A phenylalanine on a helix is the most distinctive residue of this target site, where it sits among methionines, isoleucines and a few acidic side chains. The target is a Flavobacteriaceae protein containing a response regulator receiver domain, and the binder is a helical miniprotein of 84 residues. All structures and effects on binding here come from computer prediction, not from experiment.

Target sequence: MAKILIVDDDQTIGFMLKDILEFSGHEITVSQEPRKTKENILKNDIELILLDKLISGVDGTDVCMELKKDESVSQVPILMMSALHNVGEDCKAAGAVDFLSKPFDMETLTNKIDSILQEKESNS

Starting binder: SKERRELFEFLLEPAIGAAFVVLKKVERRGLDLEESLRRFRRMVRRMFRRHGFSEEEVEEAYRRIMSEKDVRSRIRYLREKFGR

Modelled complex:
């Protein structure tokens, strides 16, 4: 059970993930506006961000770097997602805890979410 | 239309994946299989209805998920082993 923010400009992907992850017991906020990510984190007490690398012409790695430089939200783990090949190193260099290729396997997504949240609890 | 059928298939793949997640939880946590499948069916309906698919198309989606070879085998195994 966690409060998760999904940042993706594709409504189909965002709401598909919302339906599946809420069924799994999480609380989901969907945003199509990368510029509102910090606002949404603070407003909804977000504990994990699923961030698309390419959002309406905005590079998600830039968003990730900005969030990690901001002390008010830098502690929130970011799992990046992309259909682009070989961008995992770039995502991790931007500060993402992990990367997920599209199209992704829901078991893989669920396992990565659980692993990230488990590590967060162990470090508290 | 072709665009609608492509969207249907796009949603179907992650829904099949979600079925595996559910069945894994049933086995791992000892959940009631039939109740879990009823909840899963409601999620499938919500997901497909949200994107404008008819009740007929929701039924088709659910049938295809349940007919997937590995999903069907896992359900049969759980029913036989745990009597649920």
């Amino acid at each position: 059970m966690a409060k998760i923010l999904i940042v993706d400009d594709d409504q189909t992907i965002g709401f598909m993930l919302k339906d599946i992850l809420e069924f799994s017991g999480h609380e989901i906020t969907v945003s199509q506006e990368p510029r509102k990510t910090k606002e949404n984190i603070l407003k909804n007490d977000i504990e994990l961000i699923l961030l698309d690398k390419l959002i309406s012409g905005v590079d998600g790695t830039d968003v990730c770097m900005e969030l990690k430089k901001d002390e008010s939200v830098s502690q929130v783990p970011i799992l990046m997602m992309s259909a682009l090949h070989n961008v995992g190193e770039d995502c991790k260099a931007a500060g993402a805890v992990d990367f997920l290729s599209k199209p992704f396997d829901m078991e893989t997504l669920t396992n990565k979410i659980d692993s990230i949240l488990q590590e967060k609890e162990s470090n508290s | 239309s072709k665009e609608r059928r492509e969207l249907f298939e796009f949603l179907l793949e992650p829904a099949i994946g979600a079925a595996f997640v559910v069945l894994k939880k049933v086995e791992r946590r000892g959940l009631d299989l039939e109740e879990s499948l009823r909840r899963f069916r409601r999620m499938v309906r919500r997901m497909f209805r949200r994107h404008g698919f008819s009740e007929e198309e929701v039924e088709e989606a659910y049938r295809r998920i349940m007919s997937e070879k590995d999903v069907r085998s896992r359900i049969r195994y759980l029913r036989e082993k745990f009597g649920r």

The binder meets the target with its first two helices. Every substitution is made in the binder, and each trial is compared with the parent sequence, meaning the best design up to that point.

## Trial 1: positions 43 and 50

Problem: In binder helix 2, Met43 rests against target Asp19, Ile20 and Phe23, while Arg50 touches target Phe15 and forms a salt bridge with Asp19. What follows from changing methionine 43 to tyrosine and arginine 50 to tryptophan?

Solution: The variant is far less likely to bind, by the model, and has no reliable pose. Two rigid rings may crowd the interface, and tryptophan cannot replace the salt bridge, but the two effects cannot be separated.

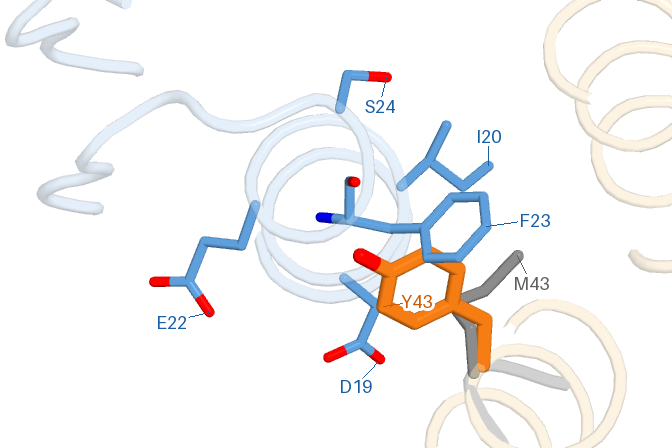
Methionine 43 to tyrosine, laid onto the parent pose near target Asp19, Ile20 and Phe23, with the old side chain gray, the new one orange and target residues blue. Each close-up shows one of several predicted models, with close polar atoms joined by dashes; the text goes by what most predictions agree on, which may be fewer bonds.

## Trial 2: positions 20 and 65

Problem: Binder Phe20 in helix 1 and Ile65 in helix 3 have no consistent target contacts. What do phenylalanine 20 to isoleucine and isoleucine 65 to valine do?

Solution: The pair is predicted to be beneficial and enters the parent sequence. Ile20 grazes target Glu107, Val65 makes no contact, and binder Lys24 now rests on Glu107. Helix 1 may settle differently, though neither substitution can be credited alone.

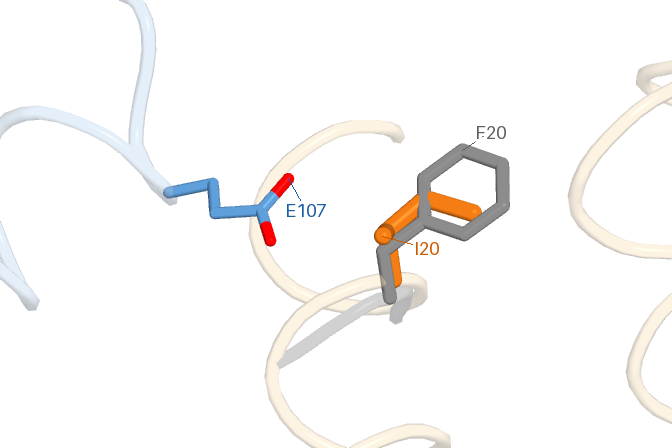
Phenylalanine 20 to isoleucine, with target Glu107.

## Trial 3: position 25

Problem: Lys25 in binder helix 1 only brushes target Ser24. How does lysine 25 to methionine fare?

Solution: The predicted effect is strongly deleterious. Met25 lies against target Phe23 and Ser24, binder Met47 trades target Ile20 for Met16, and binder His51 hydrogen bonds to target Thr12. Binder Lys24 loses target Glu107. The new contacts may come at the price of a shifted fit, or the lysine's charge may matter.

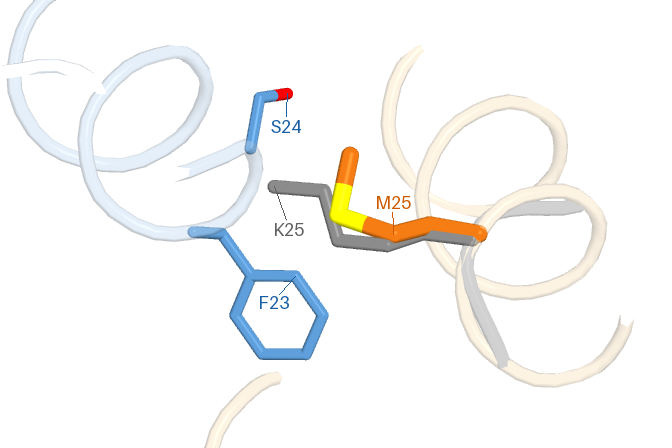
Lysine 25 to methionine, with the old binder laid onto the new pose beside target Phe23 and Ser24.

## Trial 4: position 36

Problem: Ser36 in binder helix 2 has no lasting contact with the target. What is the effect of serine 36 to threonine?

Solution: By the model, the variant is more likely to bind, and it becomes the parent sequence. Thr36 lightly touches target Phe23, and binder Arg39 gains a hydrogen bond to that residue's backbone. The added methyl group may refine the local packing.

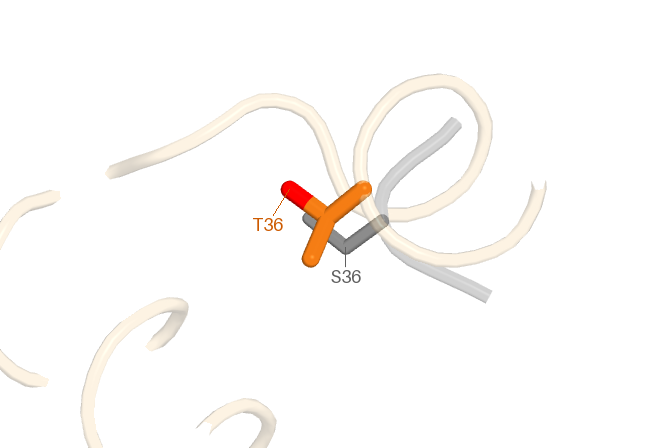
Serine 36 to threonine, with no target residue close enough to be drawn.

## Trial 5: positions 2 and 47

Problem: Binder Lys2 in helix 1 has no target partner, whereas Met47 in helix 2 covers target Met16, Asp19 and Ile20. What comes of lysine 2 to serine with methionine 47 to leucine?

Solution: The pair is predicted to be neutral, and the parent sequence stays. Ser2 makes no contact and Leu47 keeps only Met16. Binder Arg46 gains packing on target Asp19 and a salt bridge with Glu22, perhaps offsetting leucine's shorter reach.

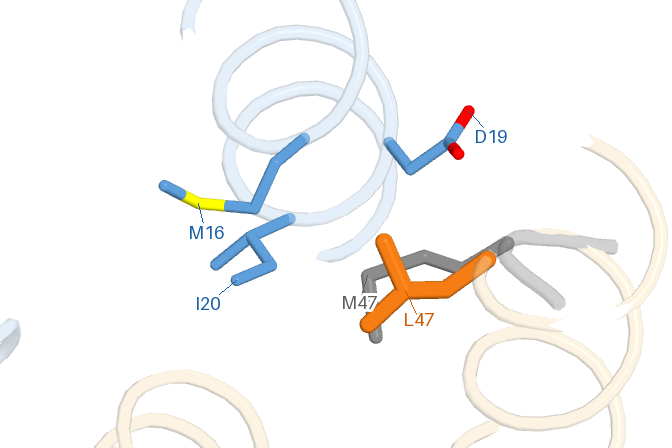
Methionine 47 to leucine, with target Met16, Asp19 and Ile20.

## Trial 6: position 68

Problem: Glu68 sits in a binder loop without steady target contact. What does glutamate 68 to aspartate do?

Solution: Predicted binding hardly changes, so the substitution is not kept. Asp68 has the same charge and likewise finds no partner on the target.

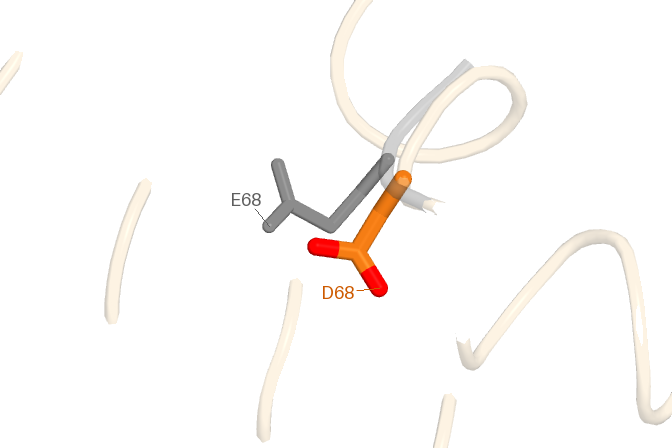
Glutamate 68 to aspartate, with no target residue near enough to be drawn.

## Trial 7: positions 25 and 51

Problem: Binder Lys25 brushes target Ser24, and His51 in binder helix 2 grazes target Thr12. What happens with lysine 25 to glutamine and histidine 51 to aspartate?

Solution: The model makes binding much less likely. Both light contacts persist, so contacts do not explain the drop. Each substitution makes the binder more negative opposite an acidic site, which could be unfavorable. Both variants lacking Lys25 fare poorly, although Asp51 may contribute here.

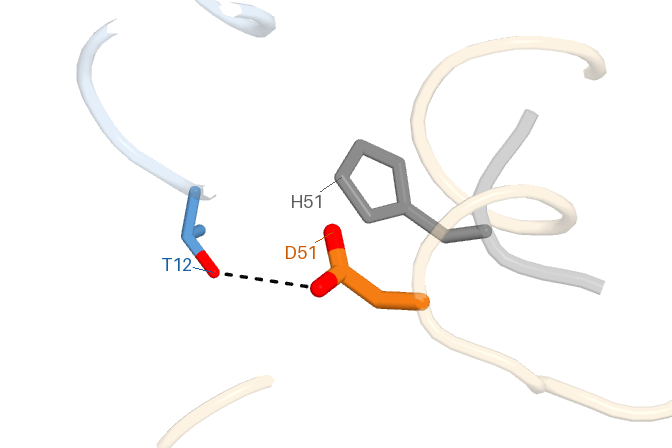
Histidine 51 to aspartate, with target Thr12.

## Trial 8: positions 14 and 22

Problem: In binder helix 1, Pro14 lies against target Met16 and Met106, and Val22 against target Phe23. What results from proline 14 to lysine and valine 22 to alanine?

Solution: Together they are predicted to be beneficial, and both are carried forward. Lys14 keeps both methionine contacts and hydrogen bonds to the backbone of target Phe104. Ala22 still meets Phe23, and binder Phe10 gains target Met16. Lysine and alanine both suit a helix better than the residues they replace, so either or both may help.

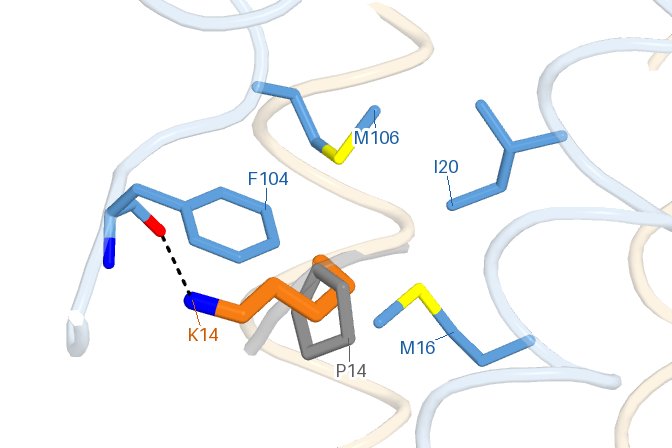
Proline 14 to lysine, with target Met16, Ile20, Phe104 and Met106.

## Trial 9: positions 10 and 24

Problem: In binder helix 1, Phe10 covers target Thr12 and Met16, and Lys24 now forms a salt bridge with target Glu107. How do phenylalanine 10 to leucine and lysine 24 to tryptophan fare?

Solution: This variant is much less likely to bind, by the model. Leu10 merely grazes Thr12, Trp24 has no stable contact, and binder Lys14 loses target Met106. Reduced packing, the missing salt bridge or both could be responsible.

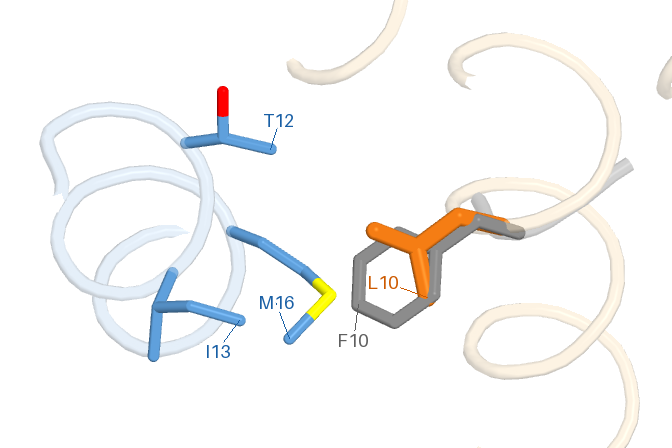
Phenylalanine 10 to leucine, with target Thr12, Ile13 and Met16.

## Trial 10: position 39

Problem: Arg39 in binder helix 2 leans on target Phe23 and hydrogen bonds to its backbone. What does arginine 39 to glutamate do?

Solution: The charge reversal is predicted to be neutral and is not adopted. Glu39 loses the hydrogen bond but still touches Phe23, suggesting that neither the bond nor the positive charge is essential.

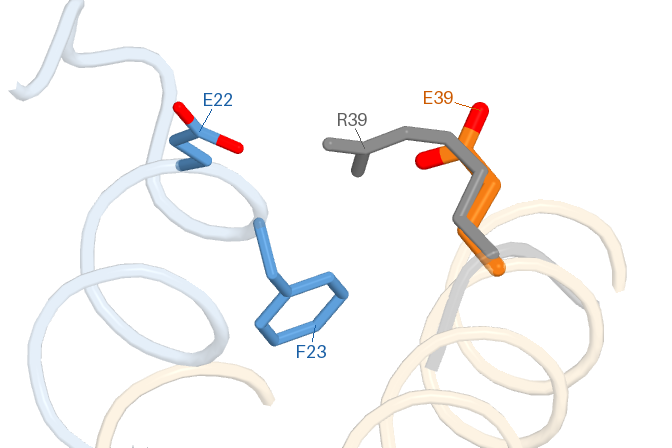
Arginine 39 to glutamate, with target Glu22 and Phe23.

## Trial 11: position 39

Problem: The parent sequence still has Arg39, packed and hydrogen bonded against target Phe23. What about arginine 39 to alanine?

Solution: Binding is about as likely as before, by the model, and the parent stands. Even the methyl group of Ala39 reaches Phe23, so a long side chain appears unnecessary.

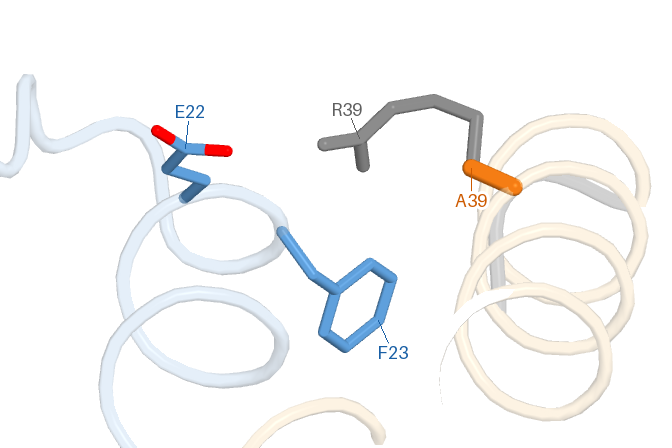
Arginine 39 to alanine, with target Glu22 and Phe23.

## Trial 12: positions 21 and 65

Problem: Val21 in binder helix 1 meets target Glu107 and Thr110, while binder Val65 has no target contact. What follows from valine 21 to glutamate and valine 65 to isoleucine?

Solution: The predicted effect is neutral, and neither is kept. Glu21 lies against target Met106 and Glu107, binder Lys14 loses Met106, and the restored Ile65 makes no contact. Bringing two glutamates together might be expected to hurt, and the contacts do not explain why it is tolerated.

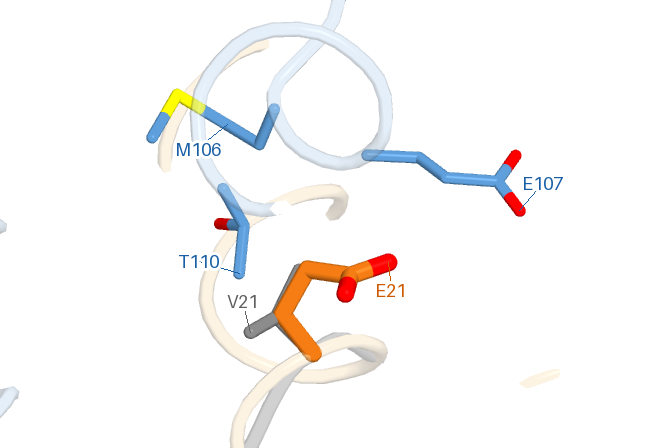
Valine 21 to glutamate, with target Met106, Glu107 and Thr110.

## Trial 13: positions 47 and 54

Problem: Binder Met47 spans target Met16, Asp19 and Ile20, and Ser54 lies in a binder loop without target contact. What do methionine 47 to leucine and serine 54 to threonine do?

Solution: The model finds little difference, leaving the parent sequence in place. Leu47 touches Met16 and Asp19, Thr54 has no partner, and binder Arg46 again gains packing on Asp19. As in trial 5, leucine seems an adequate hydrophobic stand-in.

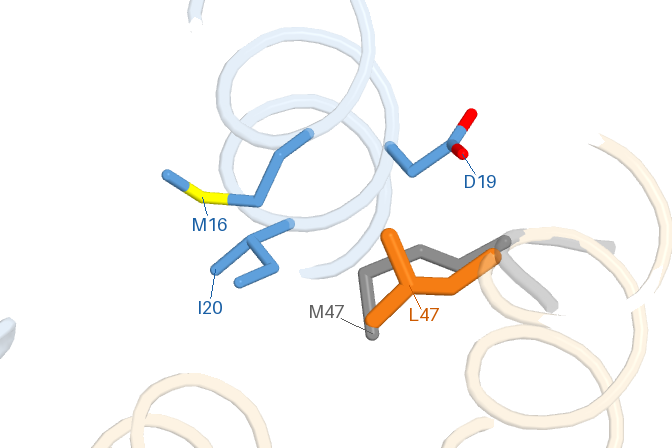
Methionine 47 to leucine, with target Met16, Asp19 and Ile20.

## Trial 14: positions 18 and 39

Problem: Ala18 in binder helix 1 sits against target Ile20, and binder Arg39 contacts the side chain and backbone of target Phe23. What comes of alanine 18 to lysine with arginine 39 to threonine?

Solution: The pair is predicted to be highly deleterious, and no trustworthy pose emerges. Since position 39 accepts other residues, suspicion falls on Lys18, a long, charged side chain in a small hydrophobic space, though it is not tested alone.

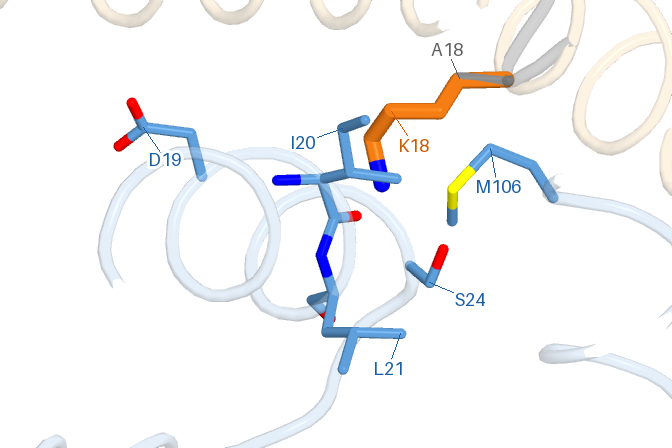
Alanine 18 to lysine, laid onto the parent pose near target Ile20, Leu21, Ser24 and Met106.

## Trial 15: position 39

Problem: Binder Arg39 offers target Phe23 both packing and a backbone hydrogen bond. How does arginine 39 to leucine compare?

Solution: The substitution is predicted to be neutral, so Arg39 remains. Leu39 keeps only the packing. Acidic, small and hydrophobic residues all serve, which suggests that this position asks little of its side chain.

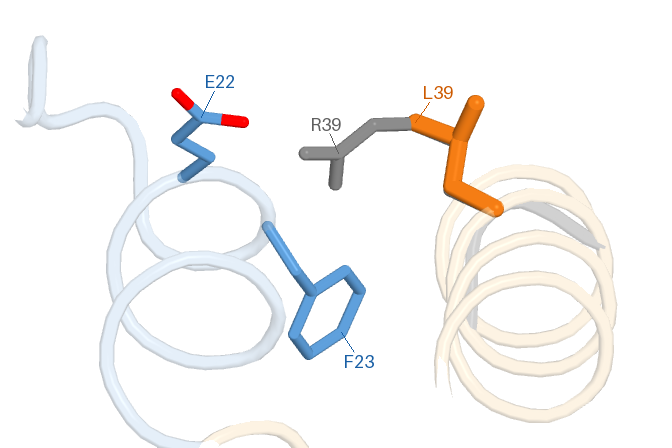
Arginine 39 to leucine, with target Glu22 and Phe23.

## Trial 16: positions 14 and 17

Problem: Binder Lys14 touches target Met16 and Met106 and hydrogen bonds to the Phe104 backbone, while Gly17, also in helix 1, skims Met106. What happens with lysine 14 to phenylalanine and glycine 17 to serine?

Solution: The variant is about as likely to bind as its parent, by the model, and is set aside. Phe14 lies against Met16, Phe104 and Met106, while Ser17 touches Met106 and hydrogen bonds to its backbone. Binder Arg46 also packs against target Asp19. These additions may balance the lost lysine hydrogen bond.

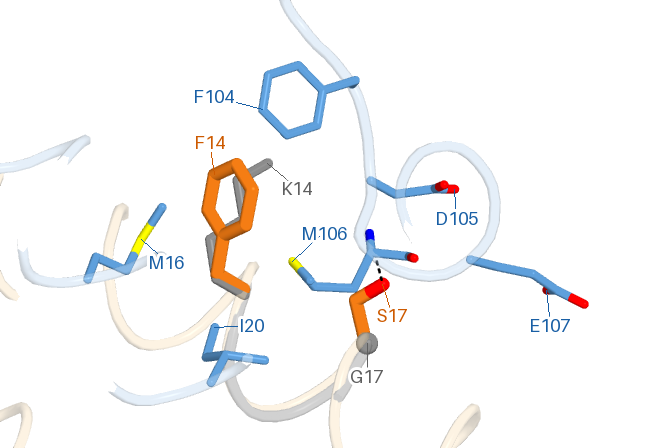
Lysine 14 to phenylalanine and glycine 17 to serine, with target Met16, Phe104 and Met106.

## Trial 17: position 43

Problem: Binder Met43 lies across target Asp19, Ile20 and Phe23. What is the effect of methionine 43 to arginine?

Solution: Binding becomes far less likely, by the model, which cannot place the binder with confidence. Despite the nearby Asp19, a bulky charged group probably fits poorly against Ile20 and Phe23. With the tyrosine variant of trial 1, this suggests a need for a slim, nonpolar side chain.

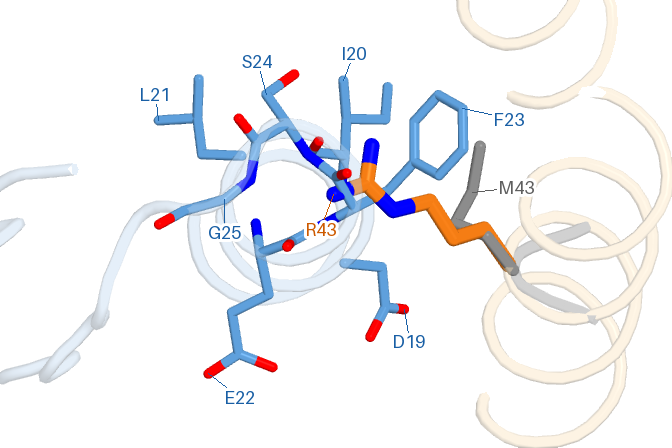
Methionine 43 to arginine, laid onto the parent pose near target Asp19, Ile20 and Phe23.

## Trial 18: positions 22 and 50

Problem: Binder Ala22 touches target Phe23, and binder Arg50 rests on target Phe15 while pairing with Asp19. What do alanine 22 to phenylalanine and arginine 50 to glutamine do?

Solution: A large deleterious effect is predicted, and the parent sequence is retained. Phe22 meets target Phe23 and Ser24, but Gln50 has no steady contact. Losing the salt bridge is a plausible cause, as in trial 1, although the larger residue at 22 may also disturb the fit.

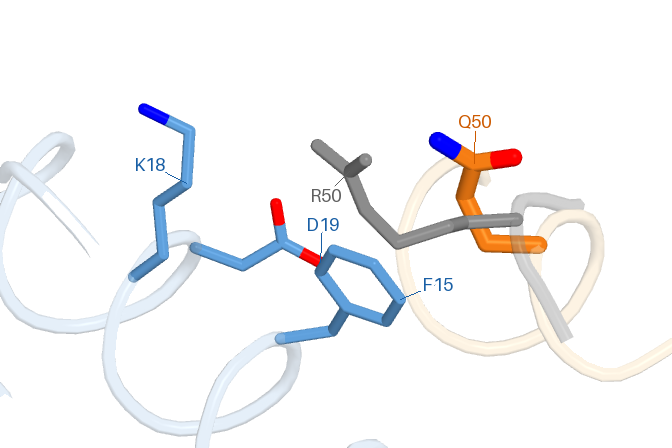
Arginine 50 to glutamine, with target Phe15, Lys18 and Asp19.

## What the target wants

The best design is the variant from trial 8. It carries proline 14 to lysine, phenylalanine 20 to isoleucine, valine 22 to alanine, serine 36 to threonine and isoleucine 65 to valine. By the model, it is far more likely to bind than the starting binder, and its interface is confidently predicted.

Final binder: SKERRELFEFLLEKAIGAAIVALKKVERRGLDLEETLRRFRRMVRRMFRRHGFSEEEVEEAYRRVMSEKDVRSRIRYLREKFGR

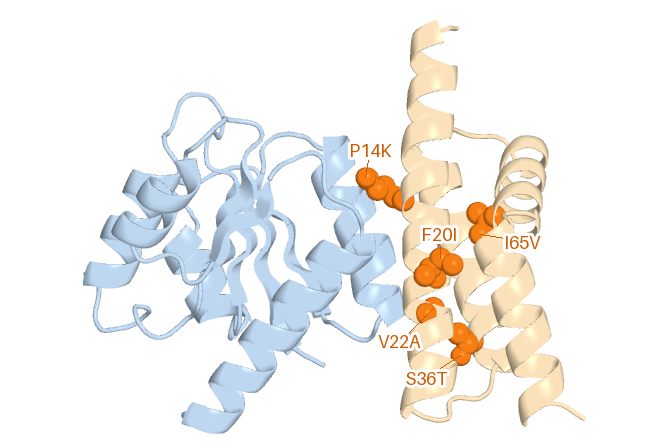
The final complex, with the target pale blue, the binder pale orange and side chains that differ from the start as orange spheres.

The predictions favor a hydrophobic center over target Met16, Ile20 and Phe23. The binder supplies it with Phe10, Leu11, Ala18, Ala22, Phe40, Met43 and Met47. They favor methionine at 43, methionine or leucine at 47 and, more tentatively, small residues at 18 and 22 and an aromatic ring at 10. Position 14 reaches target Met16, Phe104 and Met106 with lysine, or with phenylalanine when accompanied by Ser17.

Around this center, the predictions favor positive charges: binder Arg46 and Arg50 facing target Asp19, and binder Lys24 facing target Glu107. The evidence for Arg50 and Lys24 comes from paired substitutions, and Arg46 is never varied. Binder Lys25 is worth keeping despite its slight contact, while position 39 accepts a range of side chains. The modelled results argue against bulky or charged residues at 18 and 43, against giving up the salt bridges, and against assuming that extra contacts make a better binder.